# Mutating a nanobody against a lipoate protein ligase C-terminal domain-containing protein

The target was a lipoate protein ligase C-terminal domain-containing protein from Lactobacillales.

Target sequence, possibly a single domain of the protein: QRQMCIRDRYTIERNVRYPAGKISTFANVENSIIKNLKIYGDFFGIKDVQDIENLLIGCKYEYRDVFERLKTIDTTQYFSRMTVEEVAKAIVS

Starting nanobody, numbered sequentially rather than by an antibody scheme: EVQLVESGGGLVQAGGSLRLSCAASGSISNIILMGWYRQAPGKQRVVVASILSTGTTFYSNSVKGRFTISRDNAKNTVYLQMNSLKPEDTAVYYCWLVDRDGNQYWGQGTQVTVSS

This is the structural model for those sequences.
């Protein structure tokens, strides 16, 4: 059974391939909270993903929480032809 | 150590305007994101608008074009200009901020009531 008695700090790297491109993420997590996030890959967008990296600082490292923060953006400006759900899954599953 | 004080709520006719203010005190130089959430009776608290320290703004679809978020870094204050108000905007509005270390802080809330 998974417990939320989590160690203080850890680092997670995720790599997800979608038809529109690869998203790679590197998250530093402390007490279940995203402390730093880097996003890179071969996706196309007209806005800098740094906006997303900064928007998610302080967010709980869980799908629901990340999705809720991401709902306020137009993800297609950062990740052409990807949904908010796909972007959220690329950051946390 | 960070304290948030909201002001500017009240009762207003539909179509009217209100301006919310939230003054933050404490470790302000570490703030990366500020914003507003609202909670209508019986509903979950949801994001309304947010603004990054760089000035980039985000809005929920329900308020886009009607509300404007702004910040005054010298006063450590975030504002929400609410125009073209509708009864469905009735809620308690909470100021919210996130510091660079990922800590979140919430205000006490201010009531906004929009009558038809």
């Amino acid at each position: 059974q998974r417990q939320m008695c989590i160690r203080d700090r850890y680092t997670i790297e995720r790599n997800v391939r979608y038809p529109a491109g690869k998203i790679s993420t590197f998250a530093n997590v402390e007490n279940s909270i995203i402390k730093n996030l880097k996003i890179y890959g071969d996706f196309f967008g007209i806005k800098d993903v740094q906006d997303i990296e900064n928007l998610l600082i302080g967010c709980k490292y869980e799908y629901r929480d990340v999705f809720e923060r991401l709902k306020t953006i137009d993800t297609t400006q950062y990740f052409s032809r990807m949904t908010v759900e796909e972007v959220a899954k690329a950051i946390v599953s | 150590e960070v304290q948030l004080v909201e002001s500017g709520g009240g009762l207003v006719q539909a179509g009217g305007s209100l301006r919310l203010s939230c003054a933050a005190s404490g470790s302000i130089s570490n703030i990366i994101l500020m914003g507003w959430y609202r909670q209508a009776p019986g509903k979950q608290r949801v994001v309304v608008a947010s603004i990054l320290s760089t000035g980039t703004t985000f809005y929920s679809n329900s308020v886009k074009g009607r509300f404007t978020i702004s910040r005054d870094n010298a006063k450590n204050t975030v504002y929400l200009q609410m125009n073209s108000l509708k009864p469905e905007d009735t809620a308690v509005y909470y100021c919210w901020l996130v510091d660079r270390d990922g800590n979140q802080y919430w205000g006490q809330g201010t009531q906004v009531t929009v009558s038809s």

Every structure and binding effect described here was computed, and none was measured.

## L52N

The first mutant carried L52N in CDR2, and its predicted affinity fell far below that of the starting design. The binder's L52 had rested against the target's D51 and N54, whereas with asparagine the model could not place the nanobody reliably. Asparagine is close to leucine in size but much more polar, so the position probably needed a nonpolar surface despite its polar neighbors. The starting design remained the current lead.

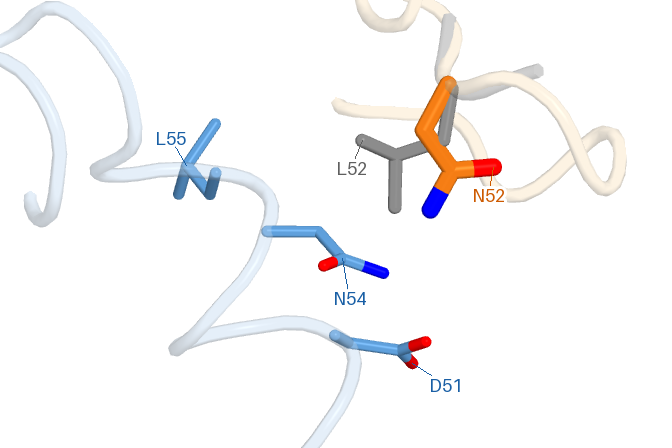
L52N laid onto the earlier pose, with the old side chain in gray, the new one in orange and the target's D51, N54 and L55 in blue. Dashes in these pictures mark polar contacts in a single prediction; only those that persist from model to model count as bonds in the text.

## F58M and G102L

Combining F58M in CDR2 with G102L in CDR3 was expected to hurt badly. The binder's F58 had lain against the target's L55, T72 and I73, while its G102 grazed the target's I33, K35, I57 and G58. No dependable complex emerged for the mutant. Losing a flat ring and crowding a glycine site were both plausible causes, and this pair could not separate them.

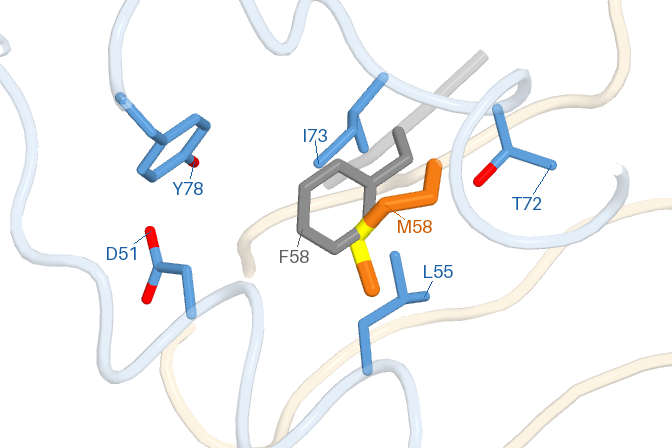
F58M beside the target's D51, L55, T72, I73 and Y78.

## L52Y and D101E

With L52Y in CDR2 and D101E in CDR3, the nanobody was far less likely to bind, by the model. L52 had contacted the target's D51 and N54, and the backbone of D101 had hydrogen-bonded to the target's K35. Both replacements were larger, which may have spoiled the fit, but the mutant's placement was too uncertain to show how.

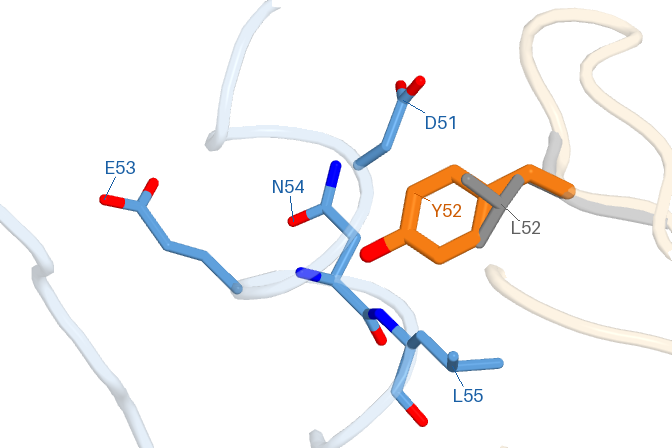
L52Y laid onto the earlier pose, near the target's D51, E53, N54 and L55.

## I28T and D99N

Predicted affinity rose with I28T in CDR1 and D99N in CDR3, and this mutant became the current lead. Binder position 28 made no lasting target contact before or after, and position 99 only shifted its faint touch from the target's I57 to G58.

More happened around them. The binder's R100 gained a backbone hydrogen bond to the target's K35 and settled against I57, while the binder's I32 moved from the target's N54 to I57. The binder's F58 lost contact with the target's L55, as did its W96 with the target's R69. Removing a negative charge may have let CDR3 sit more favorably, but neither mutation was tested alone.

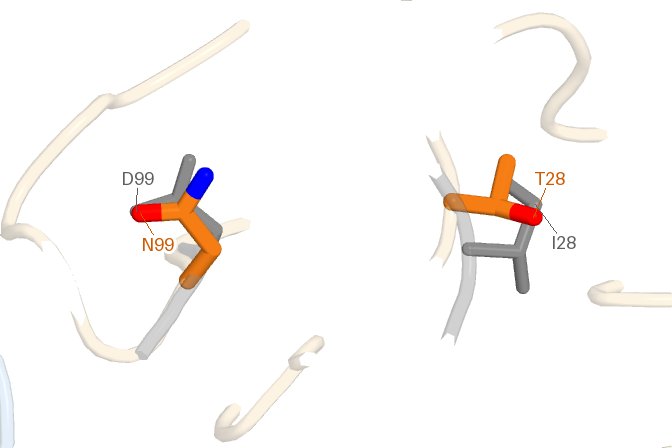
D99N and I28T, with the old binder laid onto the new pose and no target residue close enough to draw.

## L33G and G102R

The pairing of L33G in CDR1 with G102R in CDR3 was predicted to be severely damaging. The binder's L33 had made a nonpolar contact with the target's L55, and its G102 had brushed the target's I33 and G58. The model found no convincing way to seat the mutant. One mutation removed a packing side chain and the other put a long, charged one where there had been none, so either could have been responsible.

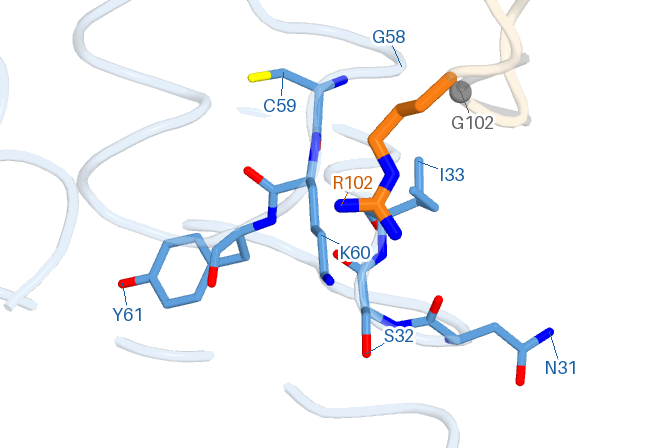
G102R laid onto the earlier pose, among the target's N31, S32, I33, G58, C59, K60 and Y61.

## V98S

V98S in CDR3 was expected to help greatly, and it joined I28T and D99N in the current lead. Valine had leaned against the target's R69, and serine formed a hydrogen bond with that residue instead. The binder's L33 also gained contact with R69.

An arginine offers hydrogen-bond donors at its tip and a nonpolar stretch along its stem. The small hydroxyl side chain probably satisfied the tip, which valine could not do, while leaving room for leucine to pack alongside.

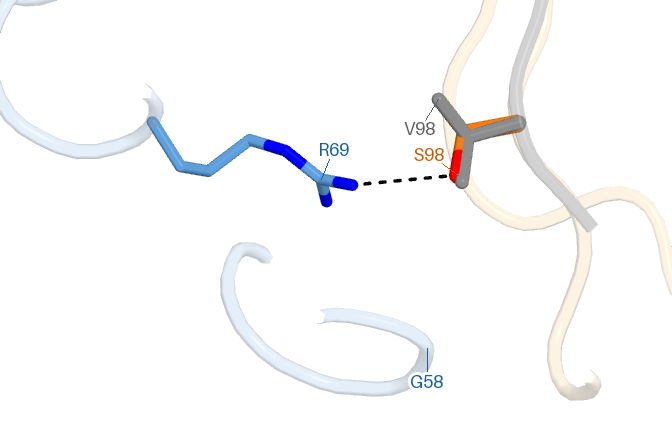
V98S with the target's G58 and R69.

## I32V and F58W

Together, I32V in CDR1 and F58W in CDR2 were predicted to be tolerated, with no clear gain, so neither was kept. Valine preserved the contact that the binder's I32 had made with the target's I57. Tryptophan retained phenylalanine's contact with the target's I73, reached D51 and L55 as well, and hydrogen-bonded to Y78. A larger ring evidently fitted in the model, although its extra contacts either added little or were offset by the smaller valine.

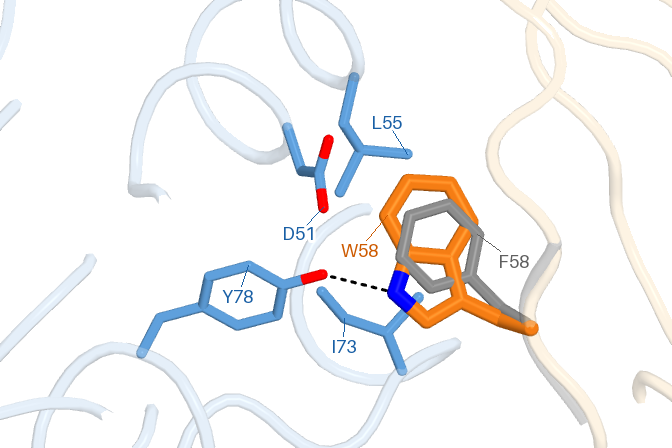
F58W among the target's D51, L55, I73 and Y78.

## L52Y

On its own, L52Y sent predicted affinity sharply down. In the current lead the leucine sat against the target's N54, and the tyrosine mutant had no trustworthy bound arrangement. This suggested that L52Y could have accounted for the earlier loss alongside D101E. With both asparagine and tyrosine faring poorly, the site appeared to favor a nonpolar side chain of moderate size.

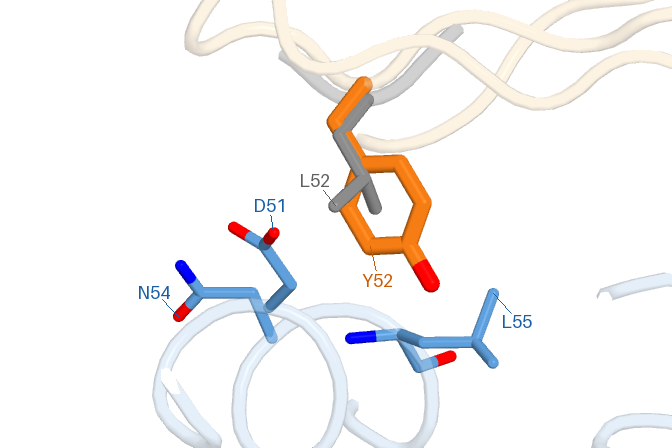
L52Y laid onto the earlier pose, beside the target's D51, N54 and L55.

## R100N

R100N in CDR3 left predicted affinity about where it was, and the current lead kept its arginine. Asparagine gave up the packing against the target's I57 but preserved the backbone hydrogen bond to the target's K35. A bond made through the main chain does not require a particular side chain, which probably explained the tolerance.

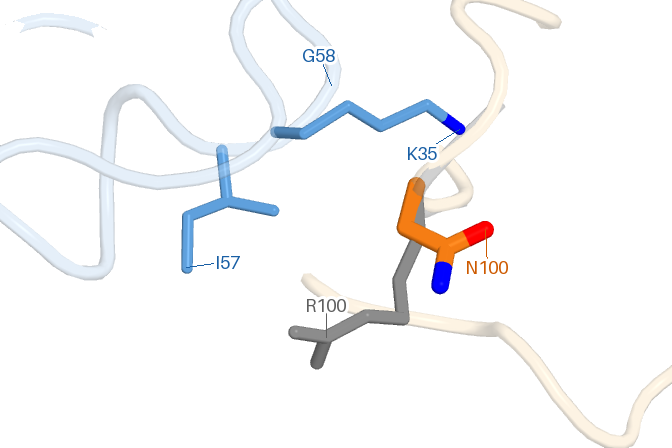
R100N near the target's K35, I57 and G58.

## F58L and S98T

The mutant carrying F58L and S98T was much less likely to bind, by the model. Leucine contacted the target's T72 as well as I73, while threonine lay against the target's I57 in place of serine's hydrogen bond to R69.

The whole nanobody shifted. Its Y37 gained a hydrogen bond to the target's R69, its W96 packed against the same arginine, and its Y59 formed a backbone-to-backbone hydrogen bond with the target's T72. Meanwhile, the binder's L33 left R69, and its T56 lost both packing and a hydrogen bond with the target's D51. The new contacts apparently did not repay those losses, though neither mutation could be singled out.

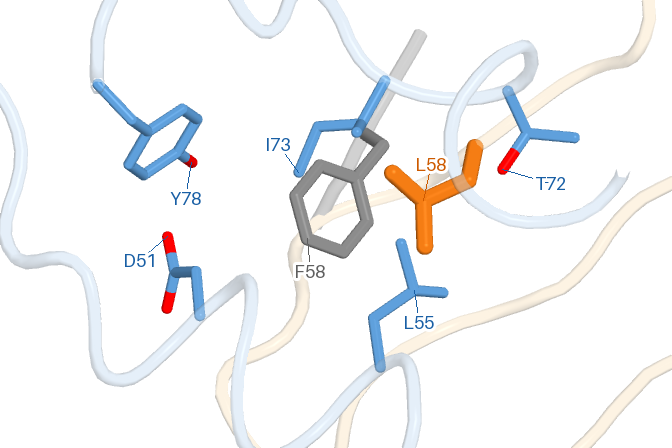
F58L with the target's D51, L55, T72, I73 and Y78.

## F58N and D101V

Predicted affinity dropped steeply with F58N and D101V. In the current lead, F58 rested on the target's I73 and D101 formed a salt bridge with the target's K35. The mutant could not be positioned with any certainty. It had a polar residue at a nonpolar contact and a nonpolar residue at a charged one, and either mismatch might have been enough.

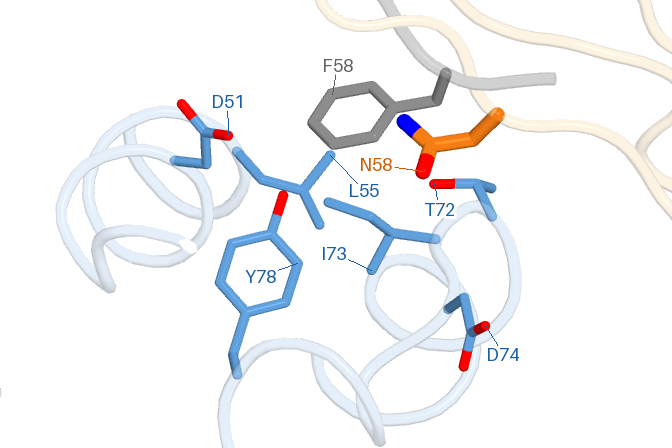
F58N near the target's D51, L55, T72, I73, D74 and Y78.

## I32Q and F58L

I32Q combined with F58L was expected to hurt considerably. Glutamine kept the contact with the target's I57 and added a hydrogen bond to the backbone of the target's N54, while leucine still reached the target's I73. However, the binder's T56 again lost its hydrogen bond and packing with the target's D51. That loss in both F58L mutants hinted that the ring helped position CDR2, although each carried a second mutation.

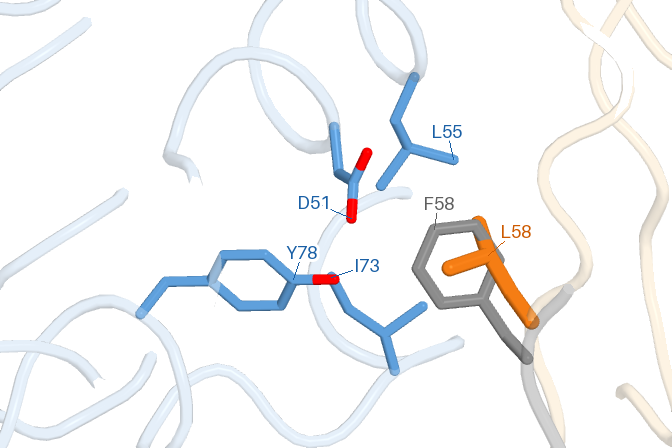
F58L beside the target's D51, L55, I73 and Y78.

## G102L

As a single mutation, G102L was predicted to be highly damaging. Glycine had only skimmed the target's I33 and G58, yet with leucine the model settled on no reliable complex. There may have been no room for a side chain, or CDR3 may have needed backbone angles that glycine adopts most easily. The earlier loss with F58M and G102L therefore said little about methionine.

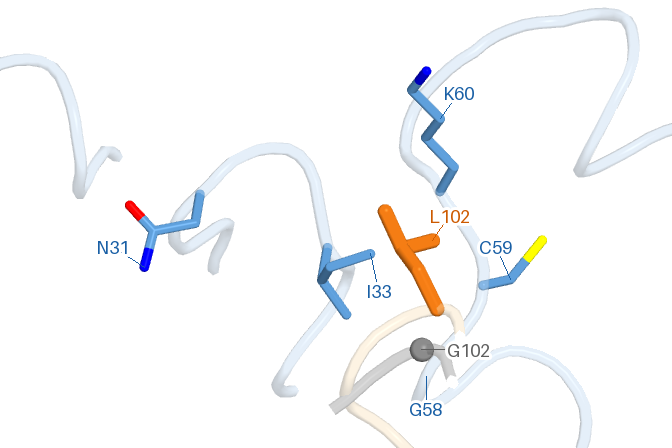
G102L laid onto the earlier pose, among the target's N31, I33, G58, C59 and K60.

## T54H and T56Y

Two CDR2 mutations, T54H and T56Y, made binding far less likely in the model. The binder's T54 had lightly touched the target's N54, and its T56 had both packed against and hydrogen-bonded to the target's D51. The mutant's position was left unresolved. Tyrosine holds its hydroxyl much farther from the backbone than threonine does, which may have broken the link to D51, but histidine could also have contributed.

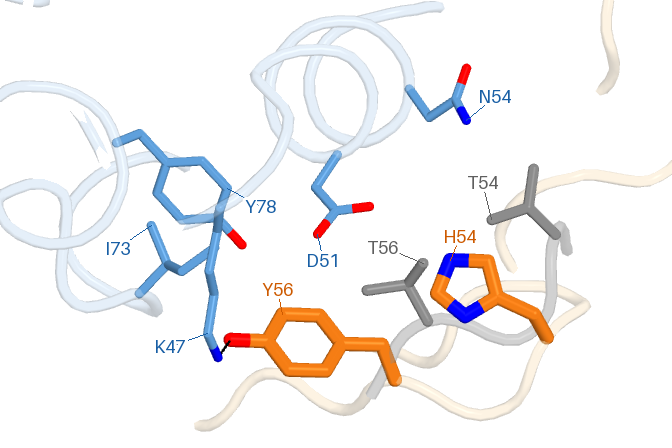
T56Y and T54H with the target's K47, D51, N54, I73 and Y78.

## F58H

F58H caused a large fall in predicted affinity. Histidine kept phenylalanine's contact with the target's I73 and added a hydrogen bond to the target's Y78, so the contacts alone did not explain the result. Its smaller, more polar ring may have been costly to bury. Tryptophan had also bonded to Y78 without a clear gain, suggesting that this bond was worth little.

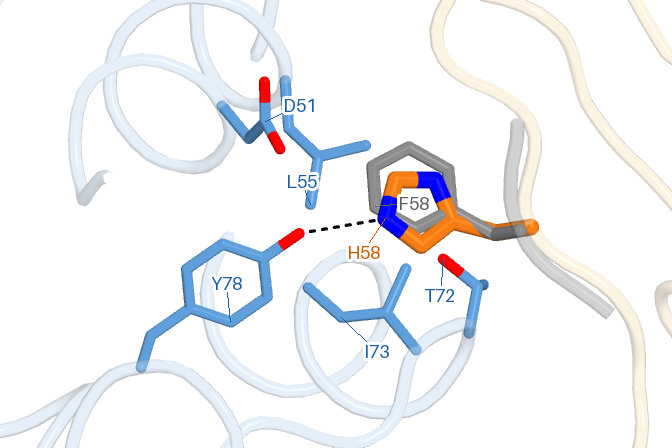
F58H among the target's D51, L55, T72, I73 and Y78.

## G102D

G102D was expected to hurt severely. Where glycine had made glancing contact with the target's I33 and G58, aspartate yielded no credible bound structure. Nonpolar and acidic replacements had now each fared poorly alone, as had a basic one in a pair. That pattern pointed to space or loop shape more than to charge.

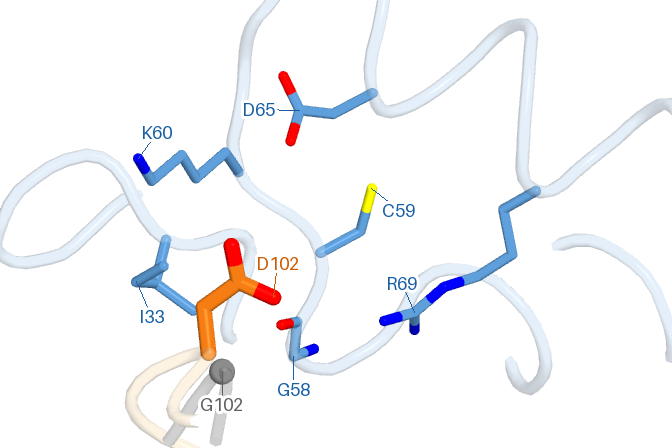
G102D near the target's I33, G58, C59, K60, D65 and R69.

## F58K and Q104L

With F58K in CDR2 and Q104L in CDR3, predicted affinity fell a long way. In the current lead, F58 lay against the target's I73 and Q104 only just reached the target's R69. The model could not dock the mutant convincingly. A charged lysine was probably a poor partner for I73, although the effect of Q104L was not separated out.

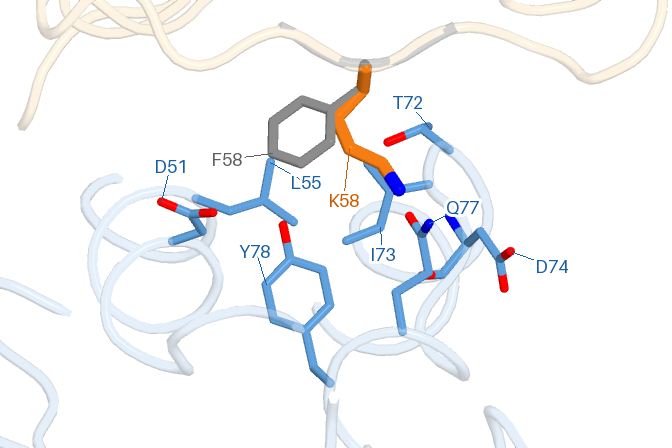
F58K laid onto the earlier pose, with the target's D51, L55, T72, I73, D74, Q77 and Y78.

## F58I

F58I was predicted to be strongly damaging. Isoleucine still touched the target's I73, but the binder's T56 no longer packed against the target's D51, echoing the leucine mutants. Hydrophobicity alone thus seemed insufficient at binder position 58. Taken with histidine and tryptophan, the result suggested a need for a broad, largely nonpolar aromatic ring.

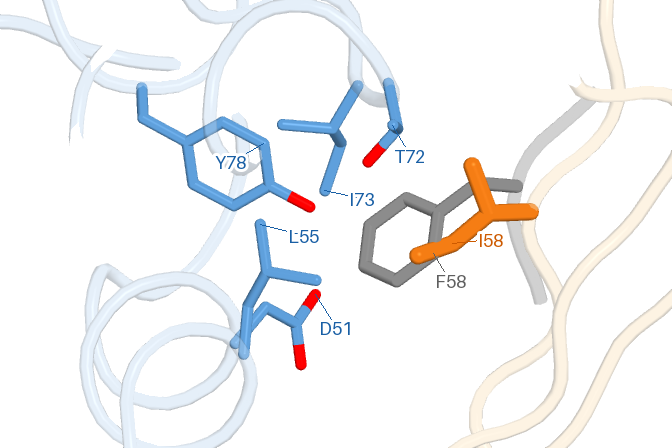
F58I beside the target's D51, L55, T72, I73 and Y78.

## R100S

R100S was expected to make little difference, and it was not carried forward. Like asparagine, serine kept the backbone hydrogen bond to the target's K35 and lost the packing against I57. The binder's L52 also picked up a contact with the target's L55. Once more, the main chain at binder position 100 appeared to matter more than the side chain.

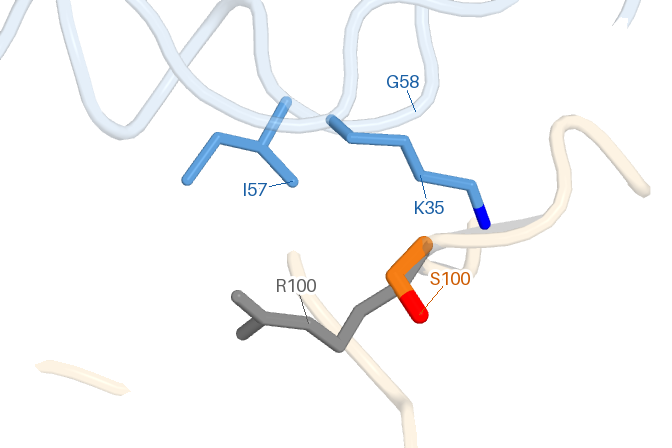
R100S with the target's K35, I57 and G58.

## The final design: I28T, V98S and D99N

The best design overall carried I28T, V98S and D99N. It was far more likely to bind than the starting nanobody, by the model, and its interface was predicted with confidence.

Final sequence: EVQLVESGGGLVQAGGSLRLSCAASGSTSNIILMGWYRQAPGKQRVVVASILSTGTTFYSNSVKGRFTISRDNAKNTVYLQMNSLKPEDTAVYYCWLSNRDGNQYWGQGTQVTVSS

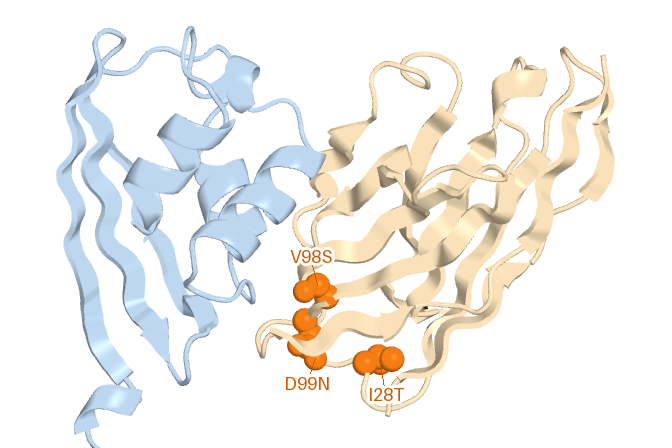
The whole final complex, with the target in pale blue, the binder in pale orange and the side chains changed by I28T, V98S and D99N as orange spheres.

## What this target wanted from a binder

The predictions favored a small hydrogen-bonding residue facing the target's R69, with serine at binder position 98 giving the clearest gain. Other polar links joined the binder's T56 to the target's D51 and the binder's D101 to the target's K35. Both looked worth keeping, although they were only ever mutated in pairs. The binder's T28 and N99 were favored together, despite making little direct contact.

For packing, the predictions favored a medium-sized aliphatic residue at binder position 52, against the target's N54, and a large aromatic one at position 58, against the target's I73. Phenylalanine served there, and tryptophan was tolerated alongside I32V. The binder's I32, L33 and framework residue V47 supplied further nonpolar contacts with the target's I57, L55, R69 and T72. Binder position 100 accepted smaller polar side chains that kept its backbone bond to the target's K35.

The changes to avoid, by the model, were adding a side chain at the binder's G102, making its position 52 polar or bulky, and putting an aliphatic or small polar residue at its position 58.